# Design review: a minibinder for an HPr phosphocarrier protein

Target, an HPr family phosphocarrier protein from an Elusimicrobiota bacterium: MIEEEFVVKNKLGLHFKSANELVNRISRFKSIVKVMKDDEIADGKSILDLLCLCVSQNDKIKVIVDGEDEQEVIKVIRDLIEHNFYDTPLDNQQK

Starting binder, 90 residues: RSRRRFSDEELVDVLGRMSDEEVDRLADRLEEYTDSDEDYEEFMNIIKEAKRDRGISALEFFNALSDILDADEFIAFVNLVLEFVNPTFQ

This is the structural model for those sequences.
Amino acid sequence: MIEEEFVVKNKLGLHFKSANELVNRISRFKSIVKVMKDDEIADGKSILDLLCLCVSQNDKIKVIVDGEDEQEVIKVIRDLIEHNFYDTPLDNQQK
Amino acid sequence: RSRRRFSDEELVDVLGRMSDEEVDRLADRLEEYTDSDEDYEEFMNIIKEAKRDRGISALEFFNALSDILDADEFIAFVNLVLEFVNPTFQ
């Protein structure tokens, strides 16, 4: 089991497209993934669960990964968060 | 912490149980958020395929929606579905 804390830096936080990217990247792995904010826990493989956390820019989250492929999964998650979920940041917002 | 709202699969299951009339009302409420008749029609096609296609996964469903809904539209969609199934809703 791996636990690691992150600060989400992308402007819209963990919104539909960033949550969708996370789930797409980790769904193939066998590990259980949980994402926590404050006292709330979300299934890291559920877009709706992730959105219910209401993670905004600069929020701290804890990621818990538990399974046979947990080392690979945490590396994927770390890469996503460090690159702001590869989300289109500035020029693609609501007009 | 044990309080879970909806899983992605539960949302698809709710849509599968909604009548065509209920789905049409959901879509009518979402129409004010869509700017294009083509996007509205594609949204409706995705919903109808989710109801009829016995094999569509929640991830496939949300991937299709991500091509046509922005974040505000998606949040509106989810909120409307939650209102249909929320016990505090009429």
């Amino acid at each position: 089991m791996i636990e690691e804390e992150f600060v989400v830096k992308n402007k819209l936080g963990l919104h539909f497209k960033s949550a969708n990217e996370l789930v797409n990247r980790i769904s193939r792995f066998k590990s259980i993934v949980k994402v926590m904010k404050d006292d709330e826990i979300a299934d890291g493989k559920s877009i709706l669960d992730l959105l219910c956390l209401c993670v905004s820019q600069n929020d701290k989250i804890k990621v818990i990964v538990d399974g046979e492929d947990e080392q690979e999964v945490i590396k994927v998650i770390r890469d996503l968060i460090e690159h702001n979920f590869y989300d289109t940041p500035l020029d693609n917002q609501q007009k | 912490r044990s309080r879970r709202r909806f899983s992605d699969e539960e949302l698809v299951d709710v849509l599968g149980r909604m009548s065509d009339e209920e789905v049409d009302r959901l879509a009518d409420r979402l129409e004010e958020y869509t700017d294009s008749d083509e996007d509205y029609e594609e949204f409706m096609n995705i919903i109808k395929e989710a109801k009829r296609d016995r094999g569509i996964s929640a991830l496939e469903f949300f991937n299709a929606l991500s091509d046509i809904l922005d974040a505000d539209e998606f949040i509106a969609f989810v909120n409307l579905v939650l209102e249909f199934v929320n016990p505090t809703f009429q």

The site was mostly helical. Target residues Phe16, Ile47, Leu48 and Leu51 formed a hydrophobic patch, with His15, Lys17, Asn20, Val23 and Asn24 along one helical stretch and Ser46, Asp49, Cys52 and a strand carrying Glu40 and Ile41 nearby. The starting binder met it with helices 1, 4 and 5 and its N-terminal loop.

All structures and binding changes here were computed by a model, and none was observed experimentally. Each round was compared with the reference, meaning the best design up to that point.

## Round 1: Ile68Val

With Ile68Val, the binder was predicted to hold the target more firmly. Neither side chain at this helix 4 position made lasting contact with the target, so the contacts did not explain the gain. The variant became the reference.

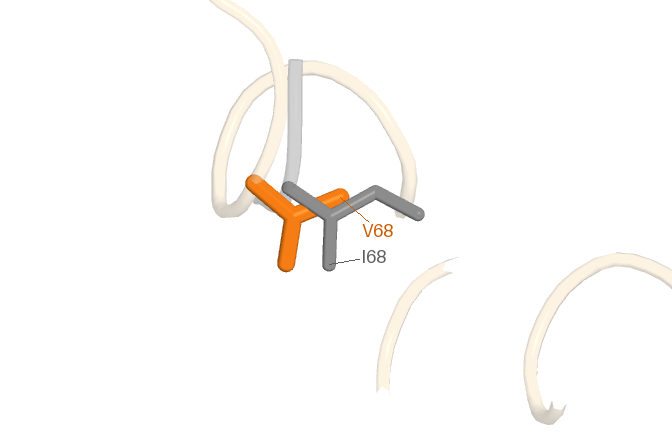
Binder mutation Ile68Val, with no target residue near enough to draw; close-ups show old side chains in gray, new ones in orange and target residues in blue. In every panel, a dashed line is a polar contact in that particular model; the text follows the consensus of the predictions, so the two can differ.

## Round 2: Arg5Pro + Phe62Met + Phe74His

In a word, the prediction for Arg5Pro + Phe62Met + Phe74His was worse, and by a wide margin. The model could not place the binder reliably. In the reference, the binder's loop residue Arg5 had formed a salt bridge with target Asp49, while Phe62 (helix 4) and Phe74 (helix 5) covered target Phe16 and Leu48. Losing a charge and replacing both nonpolar rings could each have hurt, and the set was dropped.

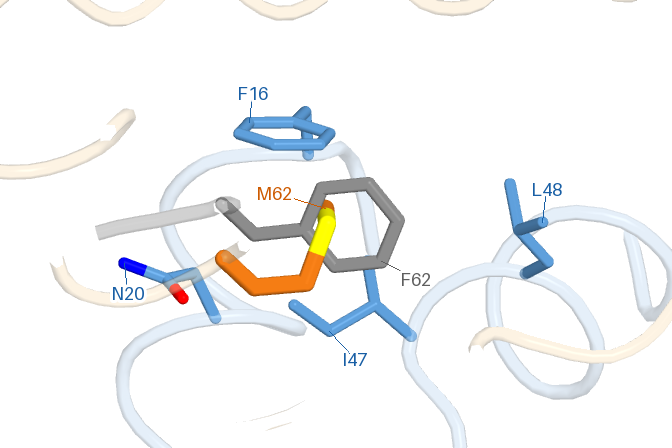
Phe62Met with target Phe16, Asn20, Ile47 and Leu48.

## Round 3: Leu59Met

The computed outcome for Leu59Met was a large loss, and it was not kept. Leu59, in binder helix 4, had rested against target Val23 and Asn24; with methionine, no dependable binding arrangement emerged. Both residues are hydrophobic, which suggested that leucine's compact, branched shape mattered here.

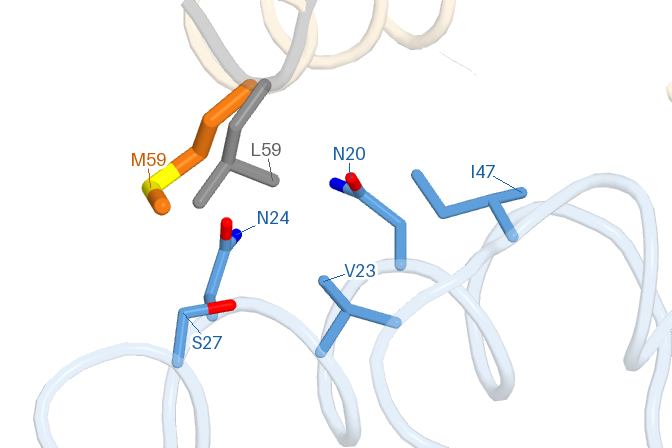
Leu59Met with target Asn20, Val23, Asn24, Ser27 and Ile47.

## Round 4: Phe74Leu

Once the binder acquired Phe74Leu, the modelled complex was far less stable. Its geometry became too uncertain to read new contacts. The binder's Phe74 had spanned target Phe16, Leu48 and Leu51, and a smaller aliphatic side chain probably could not cover the same surface. Phenylalanine stayed.

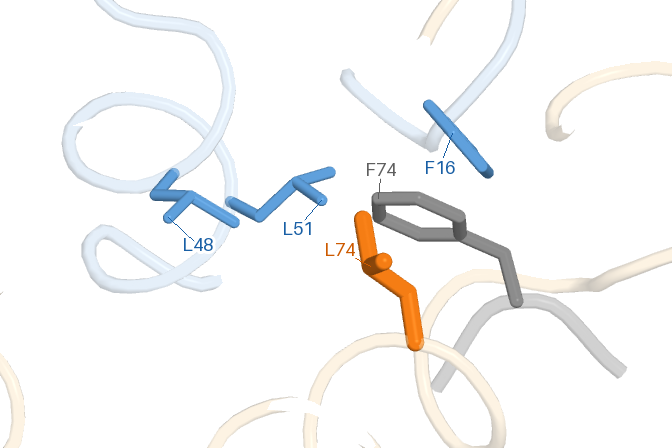
Phe74Leu with target Phe16, Leu48 and Leu51.

## Round 5: Ala71His

Here Ala71His raised predicted binding. Alanine, in binder helix 5, had only grazed target His15 and Phe16. Histidine lay against His15 and hydrogen-bonded to the backbone of Phe16. A ring with polar nitrogens seemed well suited to this edge of the hydrophobic patch, and the variant became the reference.

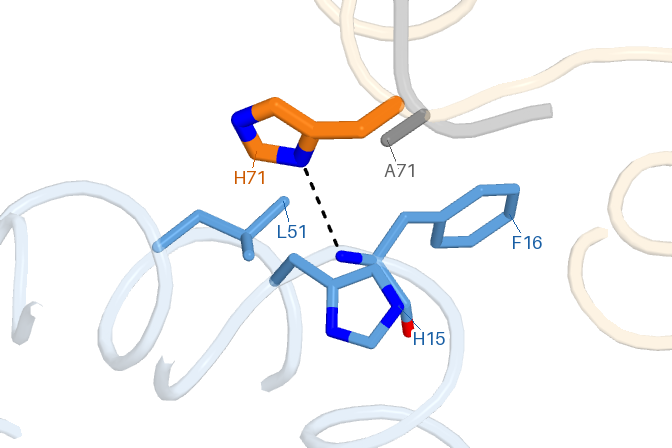
Ala71His with target His15, Phe16 and Leu51.

## Round 6: Glu32Pro + Ser66Val + Leu69Ile

With Glu32Pro + Ser66Val + Leu69Ile, the binder was expected to grip the target more firmly. In helix 4, Ser66 had met only target Phe16, whereas valine also reached Lys17 and Asn20. In the following loop, isoleucine sat against Phe16, which leucine had merely brushed. Binder His71 also gained contact with target Leu51, while position 32, in helix 2, had no steady contact before or after.

Fuller nonpolar packing around Phe16 was a plausible cause, though no mutation was tested alone. All three were carried forward.

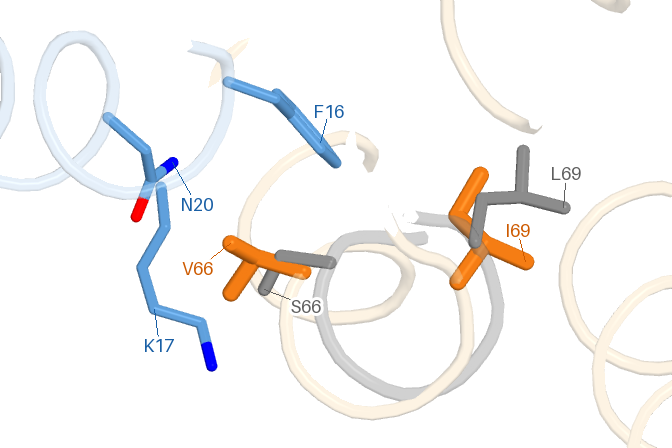
Ser66Val and Leu69Ile with target Phe16, Lys17 and Asn20.

## Round 7: Phe6Leu + Asp39Gln

The one-word prediction for Phe6Leu + Asp39Gln was better. Binder position 6, in the N-terminal loop, only skimmed target Leu48 with either side chain, and position 39, in helix 3, never engaged the target steadily. The contacts offered no explanation, and the pair entered the reference together.

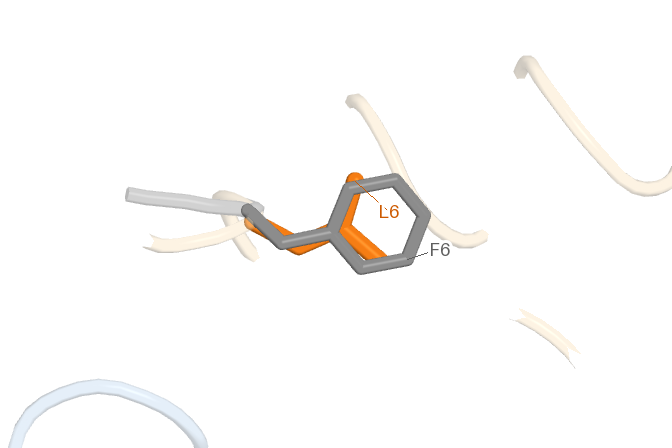
Phe6Leu, with no target residue within drawing range.

## Round 8: Leu11Phe

Against the reference, the modelled outcome for Leu11Phe was a wash. Either side chain packed from binder helix 1 onto target Leu48. The ring apparently fitted but found no additional partner, so leucine was retained.

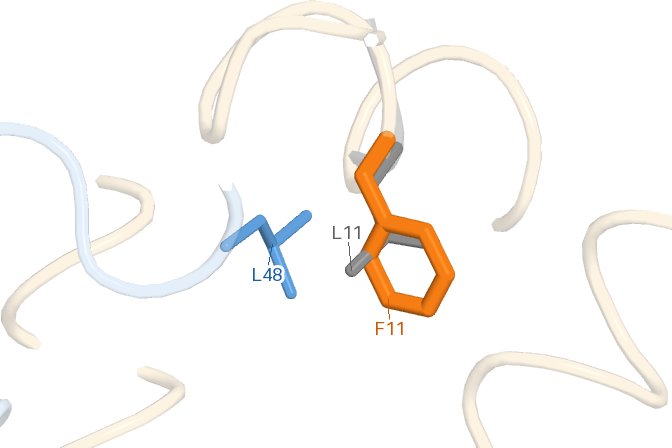
Leu11Phe with target Leu48.

## Round 9: Leu59Val

Given Leu59Val, the complex was predicted to be less stable, and the mutation was rejected. The shorter side chain lost target Val23 and hardly reached Asn24. Elsewhere, binder Arg5 lost the salt bridge to target Glu40 and hydrogen bond to the Ile41 backbone that it made in the reference, and binder Asp8 stopped packing against target Leu48. A poor fit at position 59 may have shifted the whole binder.

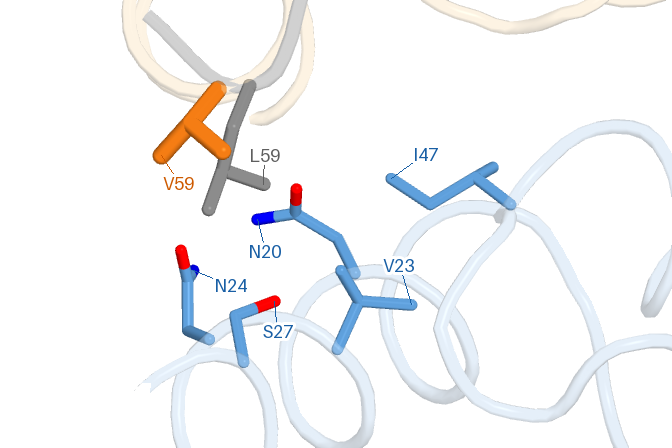
Leu59Val with target Asn20, Val23, Asn24, Ser27 and Ile47.

## Round 10: Arg5Lys + Asp8Pro + Val66Leu

Here Arg5Lys + Asp8Pro + Val66Leu sharply lowered predicted binding. No trustworthy complex was obtained, and the reference stood. Asp8, in binder helix 1, had hydrogen-bonded to target Ser46 and the backbone of Ile47 and Leu48, which proline's side chain cannot do. Lysine kept the charge at position 5 but lacked arginine's broad hydrogen-bonding group, and leucine added bulk where Val66 had met target Phe16. Their separate effects were unknown.

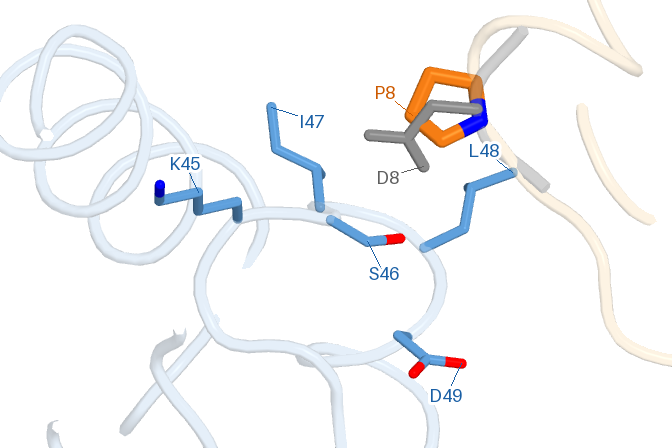
Asp8Pro, with the variant laid onto the earlier design's pose, beside target Lys45, Ser46, Ile47, Leu48 and Asp49.

## Round 11: Leu82Phe

With Leu82Phe, the modelled binder held the target about as firmly as before, and leucine stayed. This helix 5 position had no persistent target contact in either form. Binder Arg5 lost its links to target Glu40 and Ile41 at no evident cost, hinting that they were dispensable.

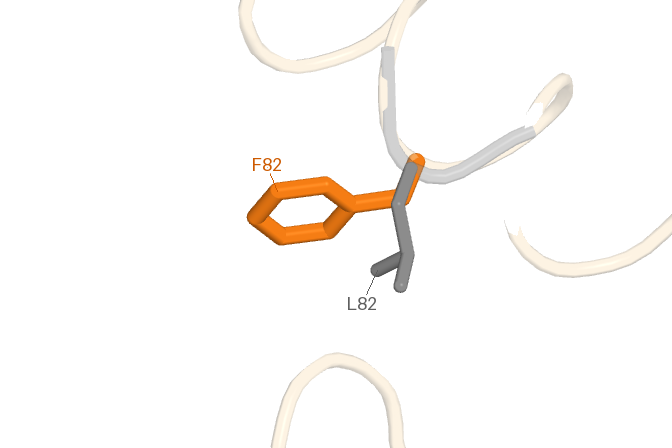
Leu82Phe, with no target residue close enough to show.

## Round 12: Leu65Phe + His71Tyr

Put briefly, the prediction for Leu65Phe + His71Tyr was much worse. Binder position 65, in helix 4, still packed against target Phe16. Tyr71 lay against target His15, Phe16 and Leu51 but lacked histidine's hydrogen bond to the Phe16 backbone. That missing bond, or crowding by the larger rings, could have been responsible. Neither mutation was kept.

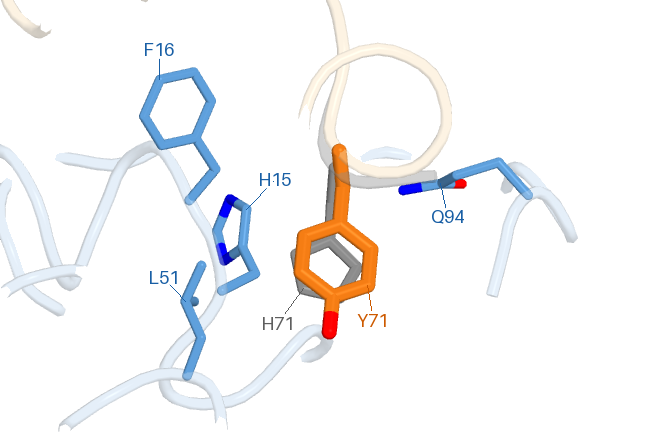
His71Tyr with target His15, Phe16, Leu51 and Gln94.

## Round 13: Asp70Asn

The predicted result for Asp70Asn was a draw. This binder loop residue made only glancing contact with target Phe16, charged or not, so its charge seemed unimportant. Binder Arg5 again lost its hydrogen bond to target Ile41 without apparent penalty. The reference was unchanged.

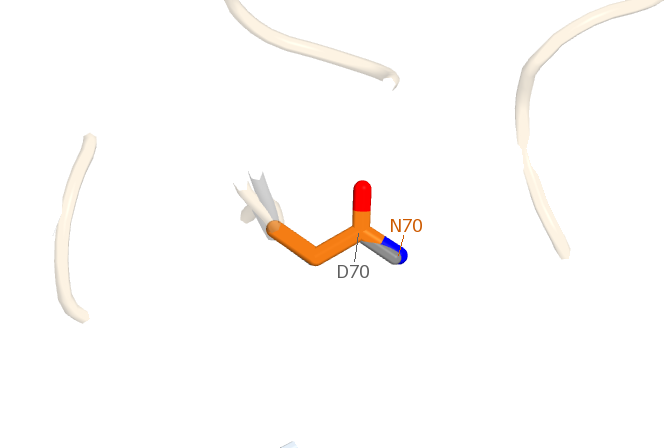
Asp70Asn, with no target residue near enough to appear.

## Round 14: Arg1Tyr + Arg5Met + Leu65Lys

With Arg1Tyr + Arg5Met + Leu65Lys in the binder, the computed complex was much less stable. Tyr1 lost arginine's faint contact with target Glu40. Met5 packed against target Cys52 but gave up the salt bridges to Glu40 and Asp49 and the bond to Ile41. Lys65 still met target Phe16, now bringing a charge near that ring. Removing positive charge from beside the target's acidic residues was a likely contributor, though not isolated. The set was discarded.

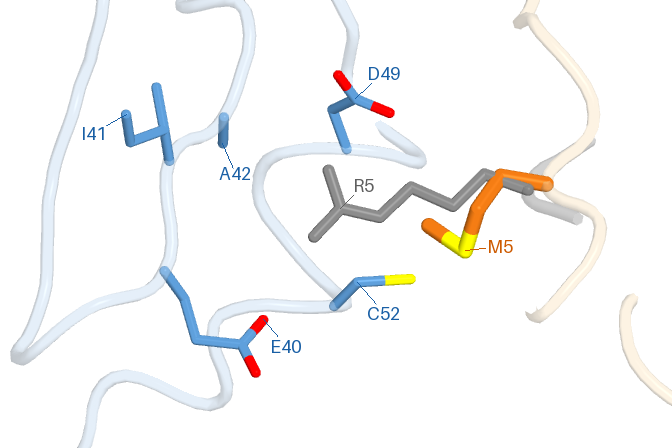
Arg5Met with target Glu40, Ile41, Ala42, Asp49 and Cys52.

## Round 15: Arg5Ala + Leu11Ile + Leu65Phe

Here Arg5Ala + Leu11Ile + Leu65Phe greatly reduced expected binding, and none was adopted. Ala5 made no steady target contact, although binder Arg3 now lay against target Cys52. Ile11 and Phe65 kept their respective contacts with target Leu48 and Phe16. The lost salt bridges were the most visible change, but Leu65Phe had also featured in round 12 and remained a suspect.

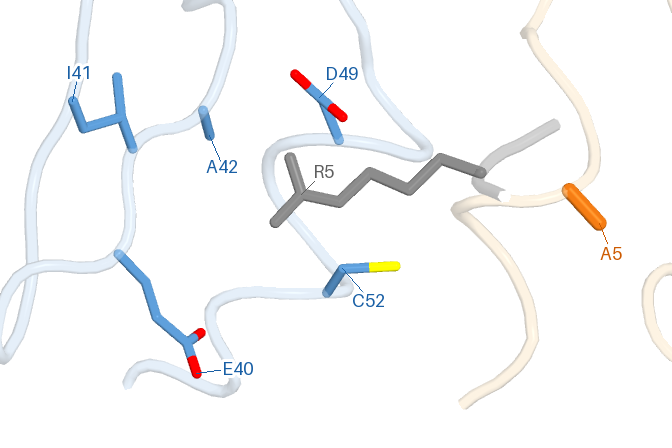
Arg5Ala with target Glu40, Ile41, Ala42, Asp49 and Cys52.

## Round 16: Thr88His

With Thr88His, the binder's predicted hold on the target was essentially unchanged. Neither residue in this C-terminal loop engaged the target consistently, which fitted the flat result. Threonine stayed.

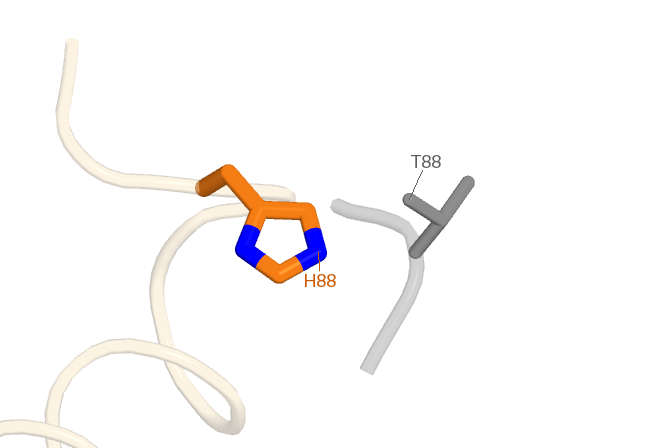
Thr88His, with the old binder laid onto the new pose and no target residue close enough to draw.

## Round 17: Ser2Pro

In a word, the prediction for Ser2Pro was neutral. Proline packed against target Cys52, where serine had made no stable contact. A small contact from the binder's presumably mobile N-terminus seemed to add little, and it was not carried forward.

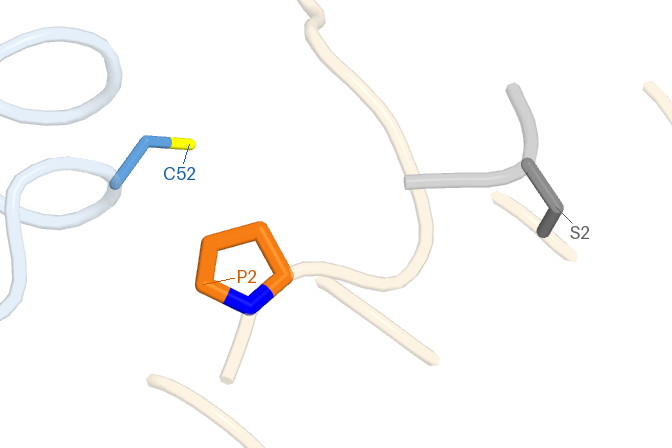
Ser2Pro beside target Cys52, with the old binder laid onto the new pose.

## Round 18: Leu59Phe

The computed outcome for Leu59Phe was a loss, so leucine remained. The ring kept contact with target Asn24 but not Val23, and binder Phe62 came away from target Phe16. Together with the methionine and valine results, this suggested a spot that selected for shape as well as hydrophobicity.

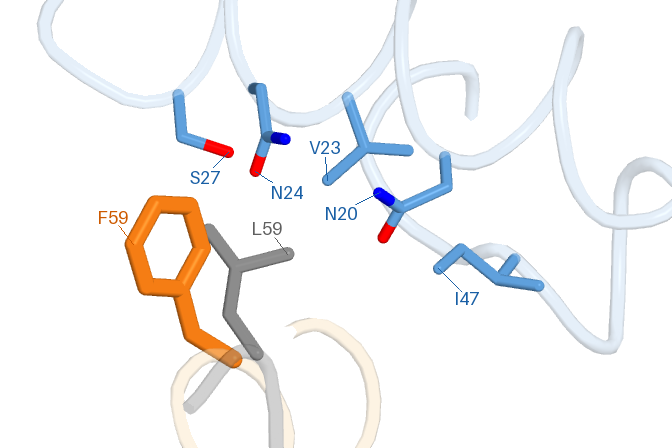
Leu59Phe with target Asn20, Val23, Asn24, Ser27 and Ile47.

## Round 19: Ser7Asn + Phe62Asp + Val66Met

After Ser7Asn + Phe62Asp + Val66Met, the complex was predicted to be far less stable. The binder's placement was unresolved, and the set was rejected. Its Ser7 had been only marginally in touch with target Leu48, but Phe62 had covered target Phe16, Ile47 and Leu48. Putting a carboxylate against that nonpolar surface was the likeliest problem, although the longer side chain at position 66 may also have fitted poorly.

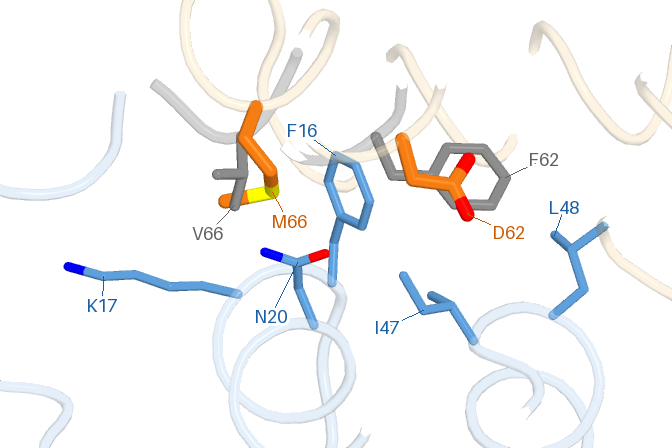
Val66Met and Phe62Asp with target Phe16, Lys17, Asn20, Ile47 and Leu48.

## The final design

The best design was the reference set in round 7, carrying Phe6Leu + Glu32Pro + Asp39Gln + Ser66Val + Ile68Val + Leu69Ile + Ala71His. It was predicted to bind far better than the starting binder, with a confidently modelled interface.

Final sequence: RSRRRLSDEELVDVLGRMSDEEVDRLADRLEPYTDSDEQYEEFMNIIKEAKRDRGISALEFFNALVDVIDHDEFIAFVNLVLEFVNPTFQ

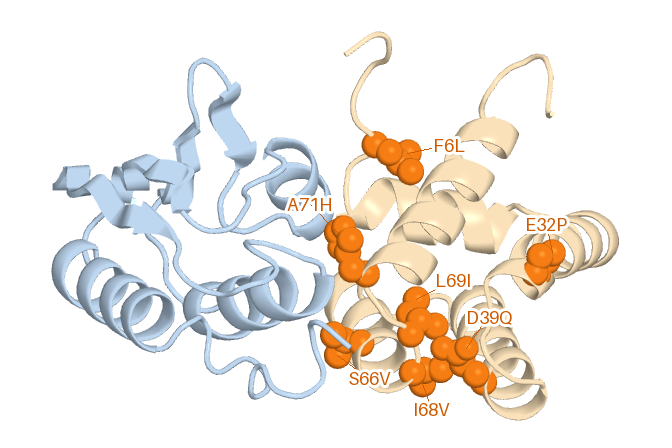
The whole final complex, with the target in pale blue, the binder in pale orange and side chains that differ from the start as orange spheres.

## What the target wants from a binder

The predictions favored close nonpolar cover of target Phe16, Ile47, Leu48 and Leu51. Binder Phe62 and Phe74 supplied aromatic rings, Leu65, Val66 and Ile69 surrounded target Phe16, and Leu11 and Val78 met target Leu48. Against target Val23 and Asn24, binder position 59 did best with leucine.

Around that core, the favored design placed polar groups with specific partners. Binder His71 bonded to the target's Phe16 backbone, Asp8 to Ser46 and the Ile47 and Leu48 backbone, and Asn63, never varied, to Asn20 and Asn24. Binder Arg5 paired with target Asp49 and, less critically, Glu40.

The clearest things to avoid were replacing Leu59 with methionine, valine or phenylalanine, and shrinking Phe74 to leucine. The predictions also disfavored every variant that replaced Arg5, Asp8, Phe62, Leu65 or His71, or enlarged Val66, though those changes always came in combinations. Larger rings at positions 11 and 82, and an added contact with target Cys52, brought no predicted benefit.